Client: The target is a UspA domain-containing protein from unclassified Candidatus Rokubacteria: MAKAPKRIAVLVRDRQGEALRMALGLLLLSDVVEVYVLDRPLAPTDDVRLQLETVKEMEVPLYTNCGPQEGMESLSTEEIARRLVDYDHALAY

The starting antibody Fv, numbered sequentially along each chain, is: VH: EVQLVESGGGLVQPGGSLRLSCAASGLTLSDYSMSWVRQAPGKGLEWVSVFTLSNKGRNADSVKGRFTISRDNSKNTLYLQMNSLRAEDTAVYYCARILGPLAMDVWGQGTTVTVSS VL: DIQMTQSPSSLSASVGDRVTITCRASQSIGNSLNWYQQKPGKAPKLLIYAAKNLESGVPSRFSGSGSGTDFTLTISSLQPEDFAIYYCQEWNTSTVTSTFGPGTKVDIK

Here is the predicted structure of the unmutated complex.
């Protein structure tokens, strides 16, 4: 039986390090993983920096609604909401 | 019957290149993350590379910049392109399927790479 | 990278003995720890996944336990076919990389 694709959005807000680790782990388990940084930029902690570097090296798509950030595509909150209906799961952190 | 068969090993001089193949039967490679694992003579297992279910490649630091993992879905085959080979790359190379809990549940028989003058 | 150690590096045991092998990670890996058996000239075989779950077709004398940094593989009553090398293996999701332990050789006494 052919496996159905799984498309996952990871919503990064409060628990940013935990969210990024989840996104990276899901690369091994899901067909599509995309990351949405919401409402506040990523904190400049060592943990978040390491995980963001890995996210970029693995070419994981990054989007944000909270202004331009290097390596992320800026989208309005309305556009993000519209895109979220197209995922099988959206994981909020 | 699920089977993975590695090929492409051989003798190569330091600085040379080699491409390993892992042909799958009884499973569709694009449904799984896949890994290369090597074992030097008389030594333990060393993880080398993963091709994720999300079509992203990742390498161990020891081979970063020299090895490239890839997959050809039309041939149901995983590849490991090995460049700038060194004596310490001498090993049996296994490919393995990664299943849900990130365990390597199906392994090939291995192919031997020898890097020597 | 996460560093993995195994203890002991080798042991000799008799058929029927209870055998315990330990694996330690340099930082917490939760339950992300697998155990493999390898016999000479053969590919490794998965025994235990996610620290404690027995792979299909593996005899019930094998069991796994532990979480965090310290993990144990137990063979309750050693059989002649269990003489092999045993490896633990982890995944580091922060870097999408994996490490095997150095192995534990189990020999017949």
């Amino acid at each position: 039986m052919a496996k159905a694709p799984k498309r996952i959005a990871v919503l990064v807000r409060d628990r940013q390090g935990e969210a990024l680790r989840m996104a990276l782990g899901l690369l091994l388990l899901s067909d599509v993983v995309e990351v949405y940084v919401l409402d506040r930029p990523l904190a400049p902690t060592d943990d978040v920096r390491l995980q963001l570097e890995t996210v970029k090296e693995m070419e994981v798509p990054l989007y944000t609604n909270c202004g331009p950030q290097e390596g992320m595509e800026s989208l309005s909150t309305e556009e993000i909401a519209r895109r979220l209906v197209d995922y099988d799961h959206a994981l909020a952190y | 019957e699920v089977q993975l068969v590695e090929s492409g090993g051989g003798l190569v001089q330091p600085g040379g290149s080699l491409r390993l193949s892992c042909a799958a039967s009884g499973l569709t490679l694009s449904d799984y993350s896949m890994s290369w694992v090597r074992q030097a003579p008389g030594k333990g297992l060393e993880w080398v590379s993963v091709f994720t279910l999300s079509n992203k490649g990742r390498n161990a630091d020891s081979v970063k910049g020299r090895f490239t993992i890839s997959r050809d879905n039309s041939k149901n085959t995983l590849y490991l392109q090995m460049n700038s080979l060194r004596a310490e790359d001498t090993a049996v190379y296994y490919c393995a399927r990664i299943l849900g809990p990130l365990a390597m549940d199906v392994w090939g028989q291995g192919t031997t790479v020898t890097v020597s003058s | 990278d996460i560093q993995m150690t195994q203890s002991p590096s080798s042991l000799s045991a008799s058929v029927g003995d209870r055998v315990t092998i330990t694996c330690r990670a340099s930082q917490s890996i939760g339950n992300s720890l697998n155990w493999y058996q390898q016999k000479p000239g053969k590919a490794p075989k998965l025994l235990i996944y996610a620290a404690k779950n027995l792979e299909s077709g593996v005899p019930s004398r094998f069991s796994g336990s532990g979480s965090g940094t310290d993990f144990t593989l137990t063979i309750s009553s050693l059989q002649p076919e269990d003489f092999a090398i045993y490896y633990c293996q982890e995944w580091n999701t922060s870097t999408v990389t994996s490490t095997f332990g150095p192995g534990t050789k189990v020999d017949i006494k």

Consultant: Every structure and effect on binding described here is computed, not measured.

Client: If heavy-chain Leu102→Tyr/light-chain Thr93→Phe were made, would binding suffer?

Consultant: No, predicted binding improves greatly, making this the parent for further substitutions. Heavy-chain Tyr102 keeps leucine's contacts with target Leu28 and Leu29, and also lies against Gly25, hydrogen-bonding to its backbone. Light-chain Phe93 still covers target Gly25 and adds Arg21, although heavy-chain Ser54 loses target Leu27. Glycine leaves a flat spot on a helix that may suit aromatic rings, but neither substitution can be credited alone.

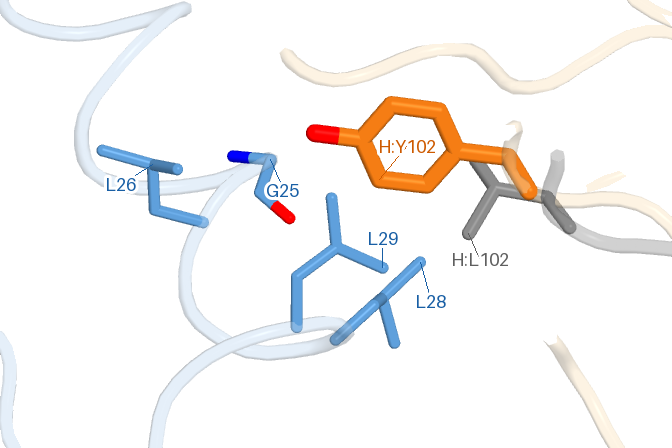
Heavy-chain Leu102→Tyr, old side chain gray and new orange, with target Gly25, Leu26, Leu28 and Leu29 in blue. These views use one predicted model apiece and draw its polar contacts as dashes; the text counts only contacts that most of the models share.

Client: How does heavy-chain Ser33→Thr/Gly100→Arg change affinity?

Consultant: It is predicted to fall sharply, so the parent stays. Heavy-chain Ser33 touches target Leu28 and hydrogen-bonds to its backbone, whereas threonine bonds to target Leu27 and Ser30 instead. The arginine, like glycine, only grazes target Leu29, and heavy-chain Tyr102 loses its hydrogen bond. The added bulk may disturb a close fit.

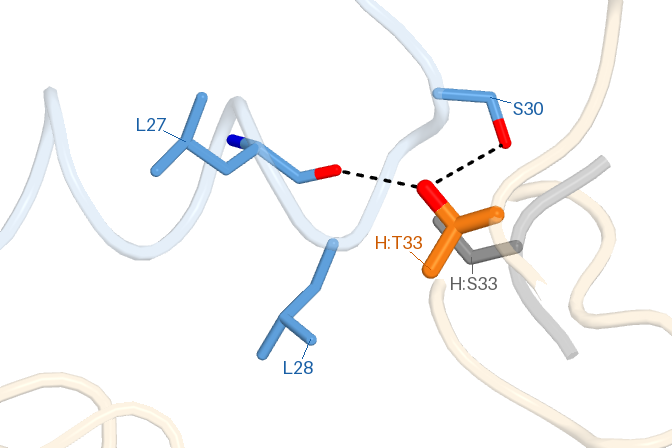
Heavy-chain Ser33→Thr with target Leu27, Leu28 and Ser30.

Client: Can heavy-chain Gly100→Phe/light-chain Ser94→Gln be regarded as beneficial?

Consultant: No, it is modelled as far worse than the parent. The phenylalanine now rests on target Leu29. The glutamine trades serine's hydrogen bond with target Gln51 for one with Asp47, and adds packing against Arg21 and Gln51. These mostly richer contacts do not explain the loss.

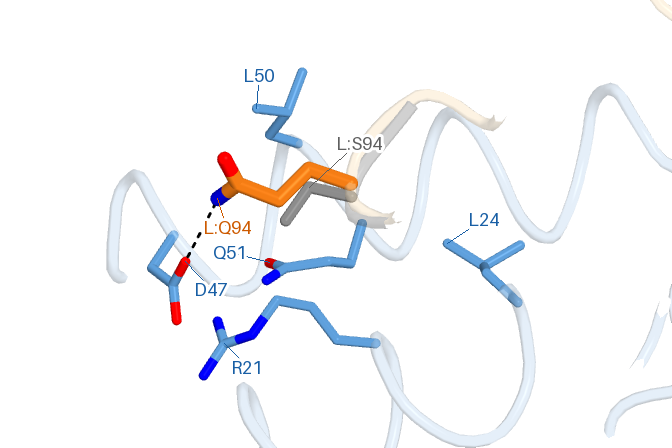
Light-chain Ser94→Gln with target Arg21, Asp47, Leu50 and Gln51.

Client: Would binding suffer with heavy-chain Tyr32→Asp/Gly100→Met?

Consultant: Yes, predicted binding is weaker than the parent's. Neither residue at heavy-chain position 32 makes lasting contact, while the methionine reaches target Leu29. Heavy-chain Lys56 loses its salt bridge to target Glu59, which may outweigh that gain.

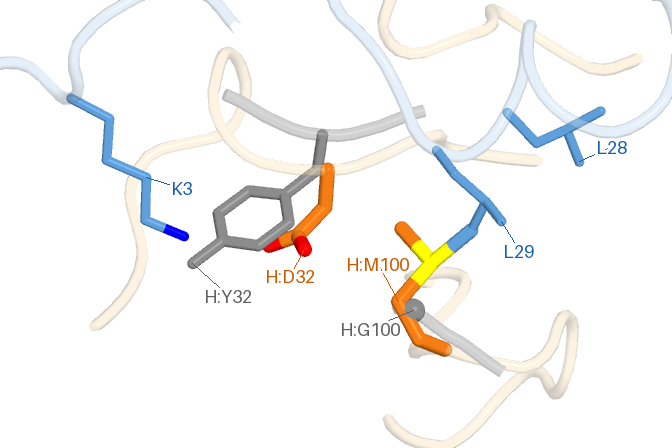
Heavy-chain Tyr32→Asp/Gly100→Met with target Lys3, Leu28 and Leu29.

Client: What does heavy-chain Ser33→Asp/Gly57→Asp do to affinity?

Consultant: Computed affinity drops steeply, and no reliable pose emerges. In the parent, the serine bonds to the backbone of target Leu28 and the glycine skims target Met58. Placing two charges beside these nonpolar residues is plausibly costly.

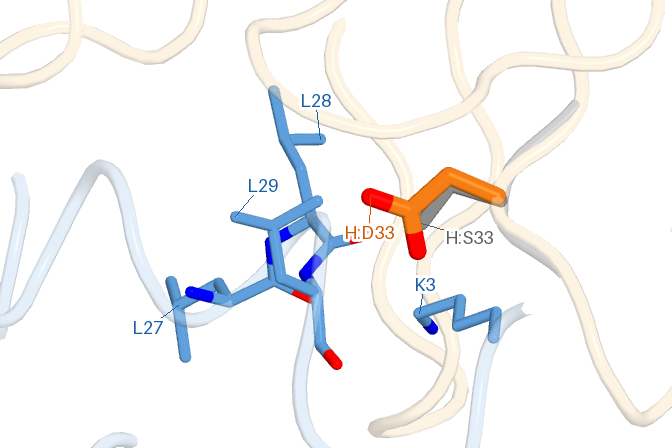
Heavy-chain Ser33→Asp, laid onto the parent's pose, with target Lys3, Leu27, Leu28 and Leu29.

Client: Is light-chain Phe93→Tyr/Ser94→Glu a beneficial step?

Consultant: No, it is predicted to be highly detrimental, with the binder's placement uncertain. The parent's phenylalanine covers target Arg21 and Gly25, and its serine engages target Leu50, Gln51 and Thr54. A longer, charged glutamate might fit poorly there, though that is conjecture.

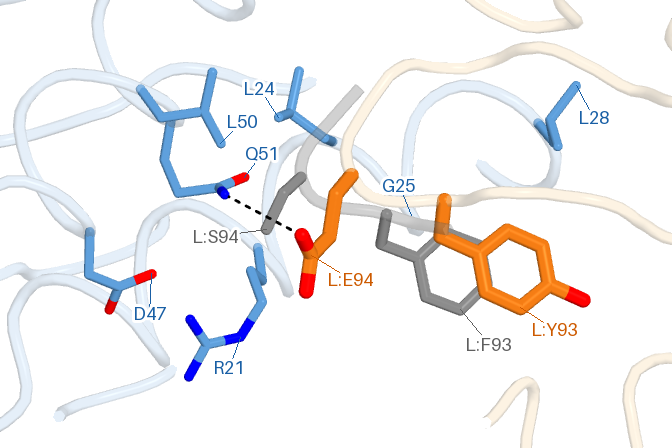
Light-chain Phe93→Tyr/Ser94→Glu with target Arg21, Gly25, Asp47, Leu50 and Gln51.

Client: If light-chain Tyr49→Phe/Thr95→Ala were made, would binding suffer?

Consultant: Yes, modelled binding falls far below the parent's. Light-chain position 49, in the framework, has no stable target contact either way. Threonine leans on target Leu50, but alanine only brushes target Thr54, and light-chain Ser94 lets go of that leucine too. The lost packing is a likely contributor.

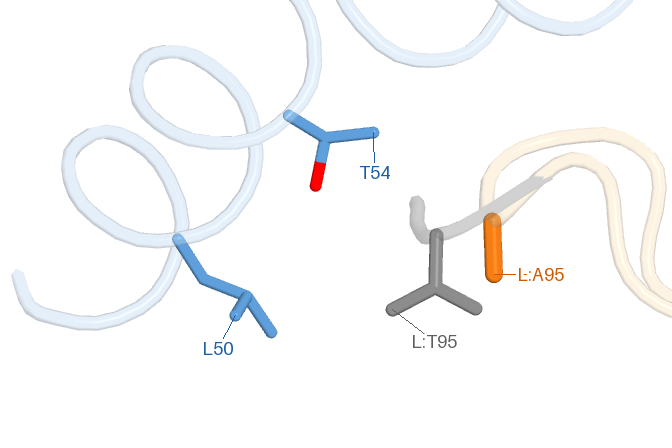
Light-chain Thr95→Ala with target Leu50 and Thr54.

Client: How does heavy-chain Thr52→Ser/Arg58→Asn affect affinity?

Consultant: A large decrease is expected, without a dependable pose. The parent's threonine touches target Leu27, while its arginine pairs with target Glu57 and lies along Met58. Serine lacks threonine's methyl and asparagine cannot form a salt bridge, so either could contribute.

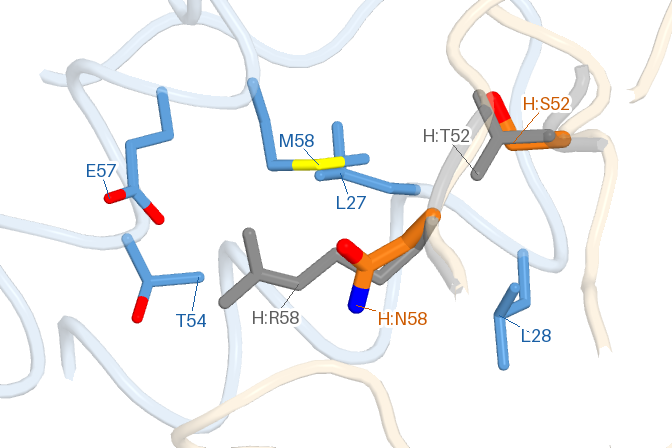
Heavy-chain Thr52→Ser/Arg58→Asn, laid onto the parent's pose, with target Leu27, Leu28, Glu57 and Met58.

Client: Does heavy-chain Ser33→Met/light-chain Val96→Phe help engage the target?

Consultant: No, the prediction is far worse than the parent's, and the new contacts are uncertain. The serine sits against target Leu28 and the valine against target Leu24. Both replacements are much larger, so crowding may defeat their hydrophobic match.

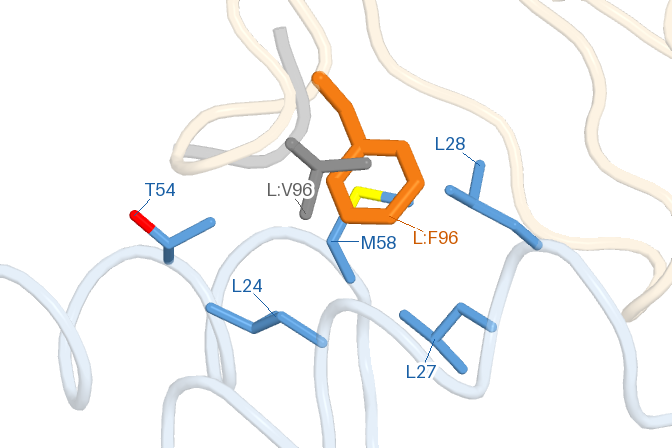
Light-chain Val96→Phe with target Leu24, Leu27, Leu28, Thr54 and Met58.

Client: Would heavy-chain Arg58→Tyr/Leu99→Ile hurt binding?

Consultant: Yes, predicted binding suffers badly, and the pose is unresolved. Heavy-chain Leu99 has no persistent target contact in the parent, whereas Arg58 meets target Glu57 and Met58. Losing that charge is one suspect, though isoleucine could also alter its own loop.

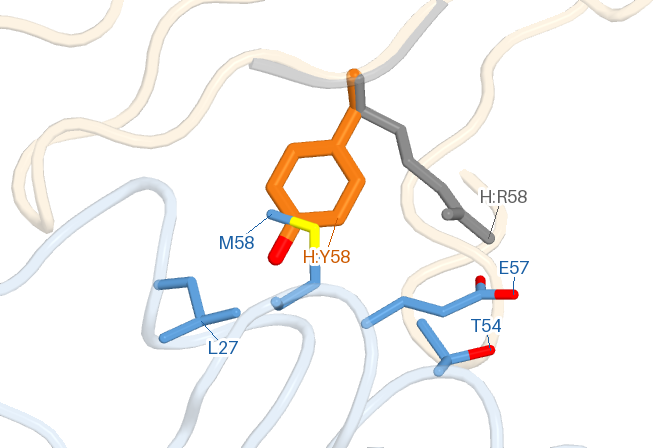
Heavy-chain Arg58→Tyr, laid onto the parent's pose, with target Leu27, Thr54, Glu57 and Met58.

Client: How does affinity respond to heavy-chain Arg58→Ser/light-chain Phe93→Trp?

Consultant: It is predicted to decline, so the parent stands. Serine retains contact with target Met58 but gives up the salt bridge to Glu57. Tryptophan keeps target Arg21 and Gly25 and adds Leu28. That extra packing apparently cannot replace the charge pair.

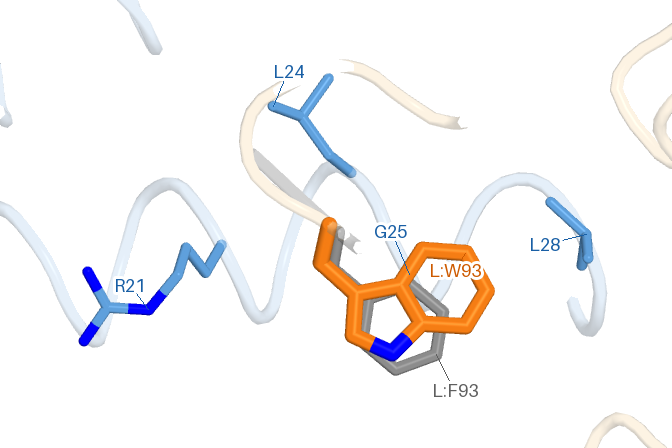
Light-chain Phe93→Trp with target Arg21, Leu24, Gly25 and Leu28.

Client: Can heavy-chain Tyr102→Asp/light-chain Ser94→Gly be considered beneficial?

Consultant: No, it is computed to be very harmful. Aspartate gives up tyrosine's hold on target Gly25, Leu28 and Leu29. Glycine makes only glancing contacts, without serine's hydrogen bonds to target Gln51 and Thr54. This step seems to loosen two anchors together.

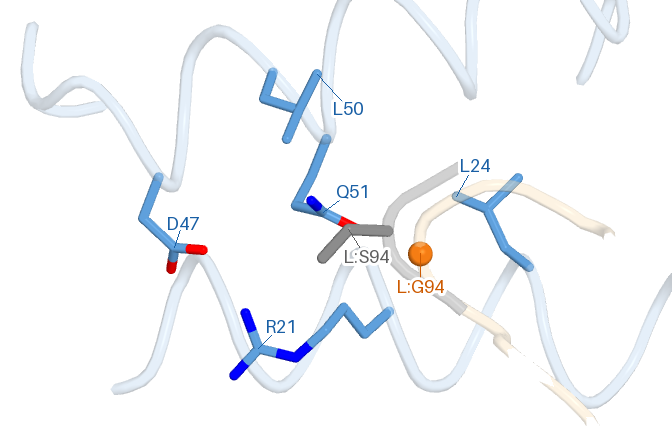
Light-chain Ser94→Gly with target Arg21, Leu24, Leu50 and Gln51.

Client: If heavy-chain Gly100→Met/light-chain Trp91→Ile were made, would binding suffer?

Consultant: Yes, expected binding is much weaker than the parent's. Neither new side chain settles on the target, so tryptophan's packing against target Leu28 disappears, along with glycine's faint touch on Leu29. Heavy-chain Lys56 loses its salt bridge and Tyr102 its hydrogen bond, suggesting a wider disturbance.

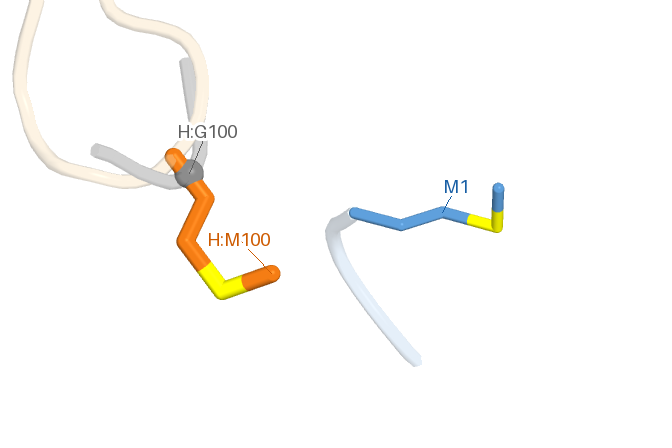
Heavy-chain Gly100→Met, with the parent laid onto the new pose, and target Met1.

Client: How does heavy-chain Lys56→Leu/light-chain Phe93→Tyr change affinity?

Consultant: Modelled affinity falls a long way. Leucine touches target Leu27, Met58 and Val60 but forfeits lysine's salt bridge to Glu59. Tyrosine merely skirts target Leu24 and Gly25, where phenylalanine covers Arg21 and Gly25. Both steps containing this tyrosine fare poorly, but neither isolates it.

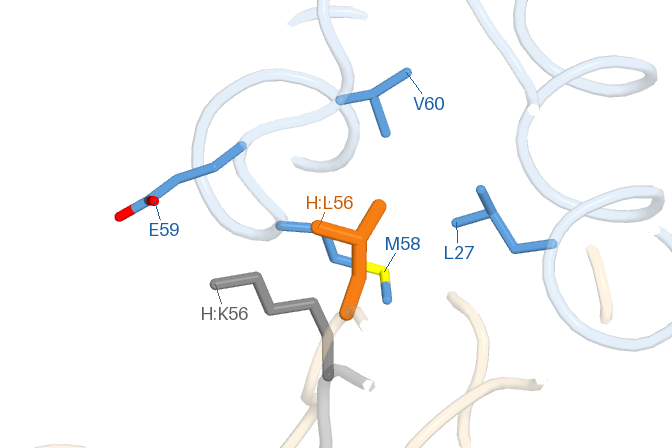
Heavy-chain Lys56→Leu with target Leu27, Met58, Glu59 and Val60.

Client: Is heavy-chain Tyr102→Phe/light-chain Val96→Pro good for engagement?

Consultant: No, it is predicted to be far worse than the parent. Phenylalanine, lacking the hydroxyl, loses the hydrogen bond to target Gly25 and contacts only Leu28. Proline meets target Leu28 and Met58 instead of Leu24, and heavy-chain Lys56 loses its salt bridge. Either the missing hydroxyl or a constrained loop could be responsible.

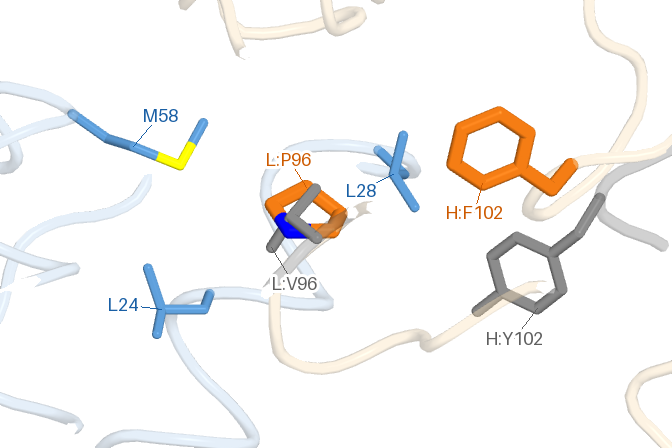
Heavy-chain Tyr102→Phe/light-chain Val96→Pro, with the parent laid onto the new pose, and target Leu24, Leu28 and Met58.

Client: Would binding suffer with light-chain Phe93→His/Thr95→Ser?

Consultant: Yes, computed binding weakens greatly, leaving the parent in place. Histidine still meets target Arg21 and Gly25, but the new serine leaves target Leu50 and scarcely reaches Thr54. Light-chain Ser94 also loses target Leu50 and its bond to Gln51. Together with the earlier alanine, this hints that threonine helps seat the loop.

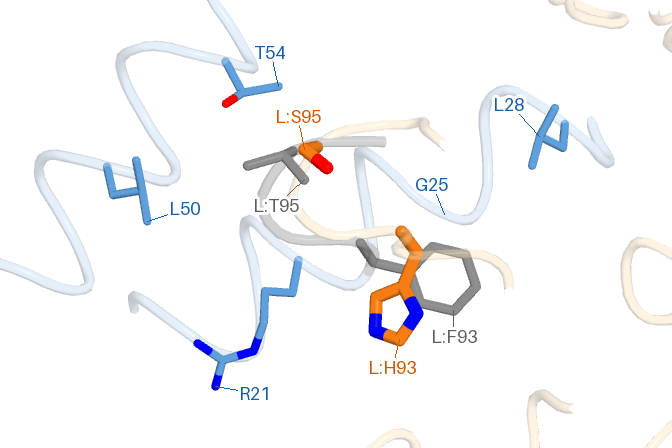
Light-chain Phe93→His/Thr95→Ser with target Arg21, Gly25, Leu50 and Thr54.

Client: What does heavy-chain Leu53→Lys/Ala103→Gln do to affinity?

Consultant: Predicted affinity rises, and this becomes the parent. Like leucine, the lysine rests on target Leu29 and Ser30 and shares a backbone hydrogen bond with Leu27. Heavy-chain position 103 makes no steady contact before or after. Heavy-chain Ser54 regains its bonds to target Leu27, but that also happens in losing steps, so the contacts leave the gain unexplained.

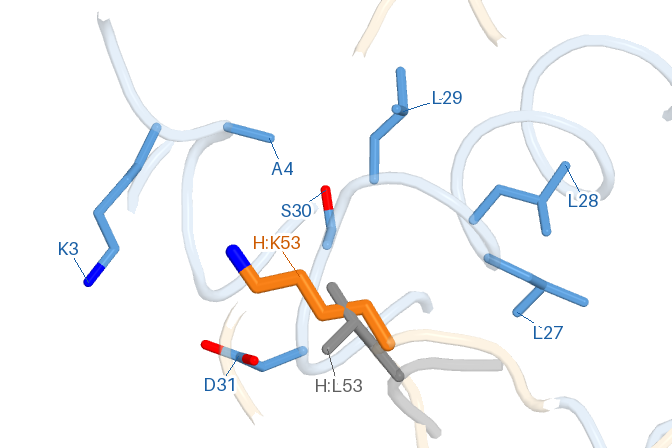
Heavy-chain Leu53→Lys with target Leu27, Leu29, Ser30 and Asp31.

Client: Which design is best overall?

Consultant: The one carrying heavy-chain Leu53→Lys/Leu102→Tyr/Ala103→Gln and light-chain Thr93→Phe. It is predicted to bind far better than the start, through a confidently modelled interface: VH: EVQLVESGGGLVQPGGSLRLSCAASGLTLSDYSMSWVRQAPGKGLEWVSVFTKSNKGRNADSVKGRFTISRDNSKNTLYLQMNSLRAEDTAVYYCARILGPYQMDVWGQGTTVTVSS VL: DIQMTQSPSSLSASVGDRVTITCRASQSIGNSLNWYQQKPGKAPKLLIYAAKNLESGVPSRFSGSGSGTDFTLTISSLQPEDFAIYYCQEWNFSTVTSTFGPGTKVDIK

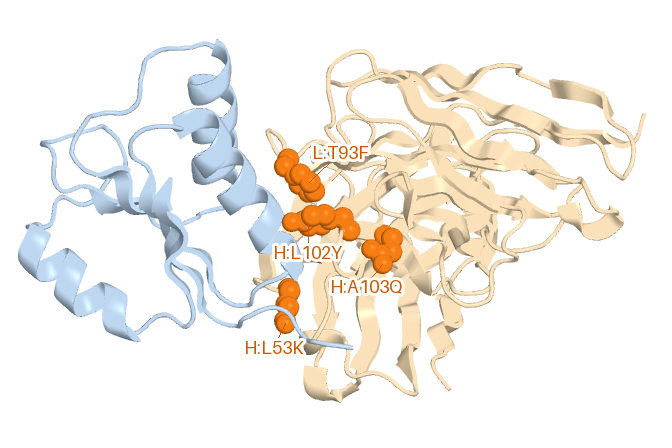
The final complex, target pale blue and binder pale orange, with side chains that differ from the start as orange spheres.

Client: What does this target want from a binder?

Consultant: The predictions favor aromatic cover for the target helix from Arg21 to Leu29, supplied by light-chain Trp91 and Phe93 and heavy-chain Tyr102, which also bonds to target Gly25. Small polar heavy-chain Ser33 and Ser54 bond to the backbone at target Leu28 and Leu27, with heavy-chain Thr52 and Lys53 packing alongside. Compact light-chain Ser94, Thr95 and Val96 together engage target Leu50, Gln51, Thr54 and Leu24. Complementary charges complete the site: heavy-chain Arg58, Lys56 and Asp31 pair with target Glu57, Glu59 and Lys3, respectively.

Because substitutions come in pairs, single-position lessons are tentative. Still, the predictions favor keeping the positive charges at heavy-chain 56 and 58, avoiding extra bulk at heavy-chain 33 and 100, and keeping new acidic groups off the leucine-rich patch. They also counsel against even conservative replacements of those three aromatics or light-chain Thr95.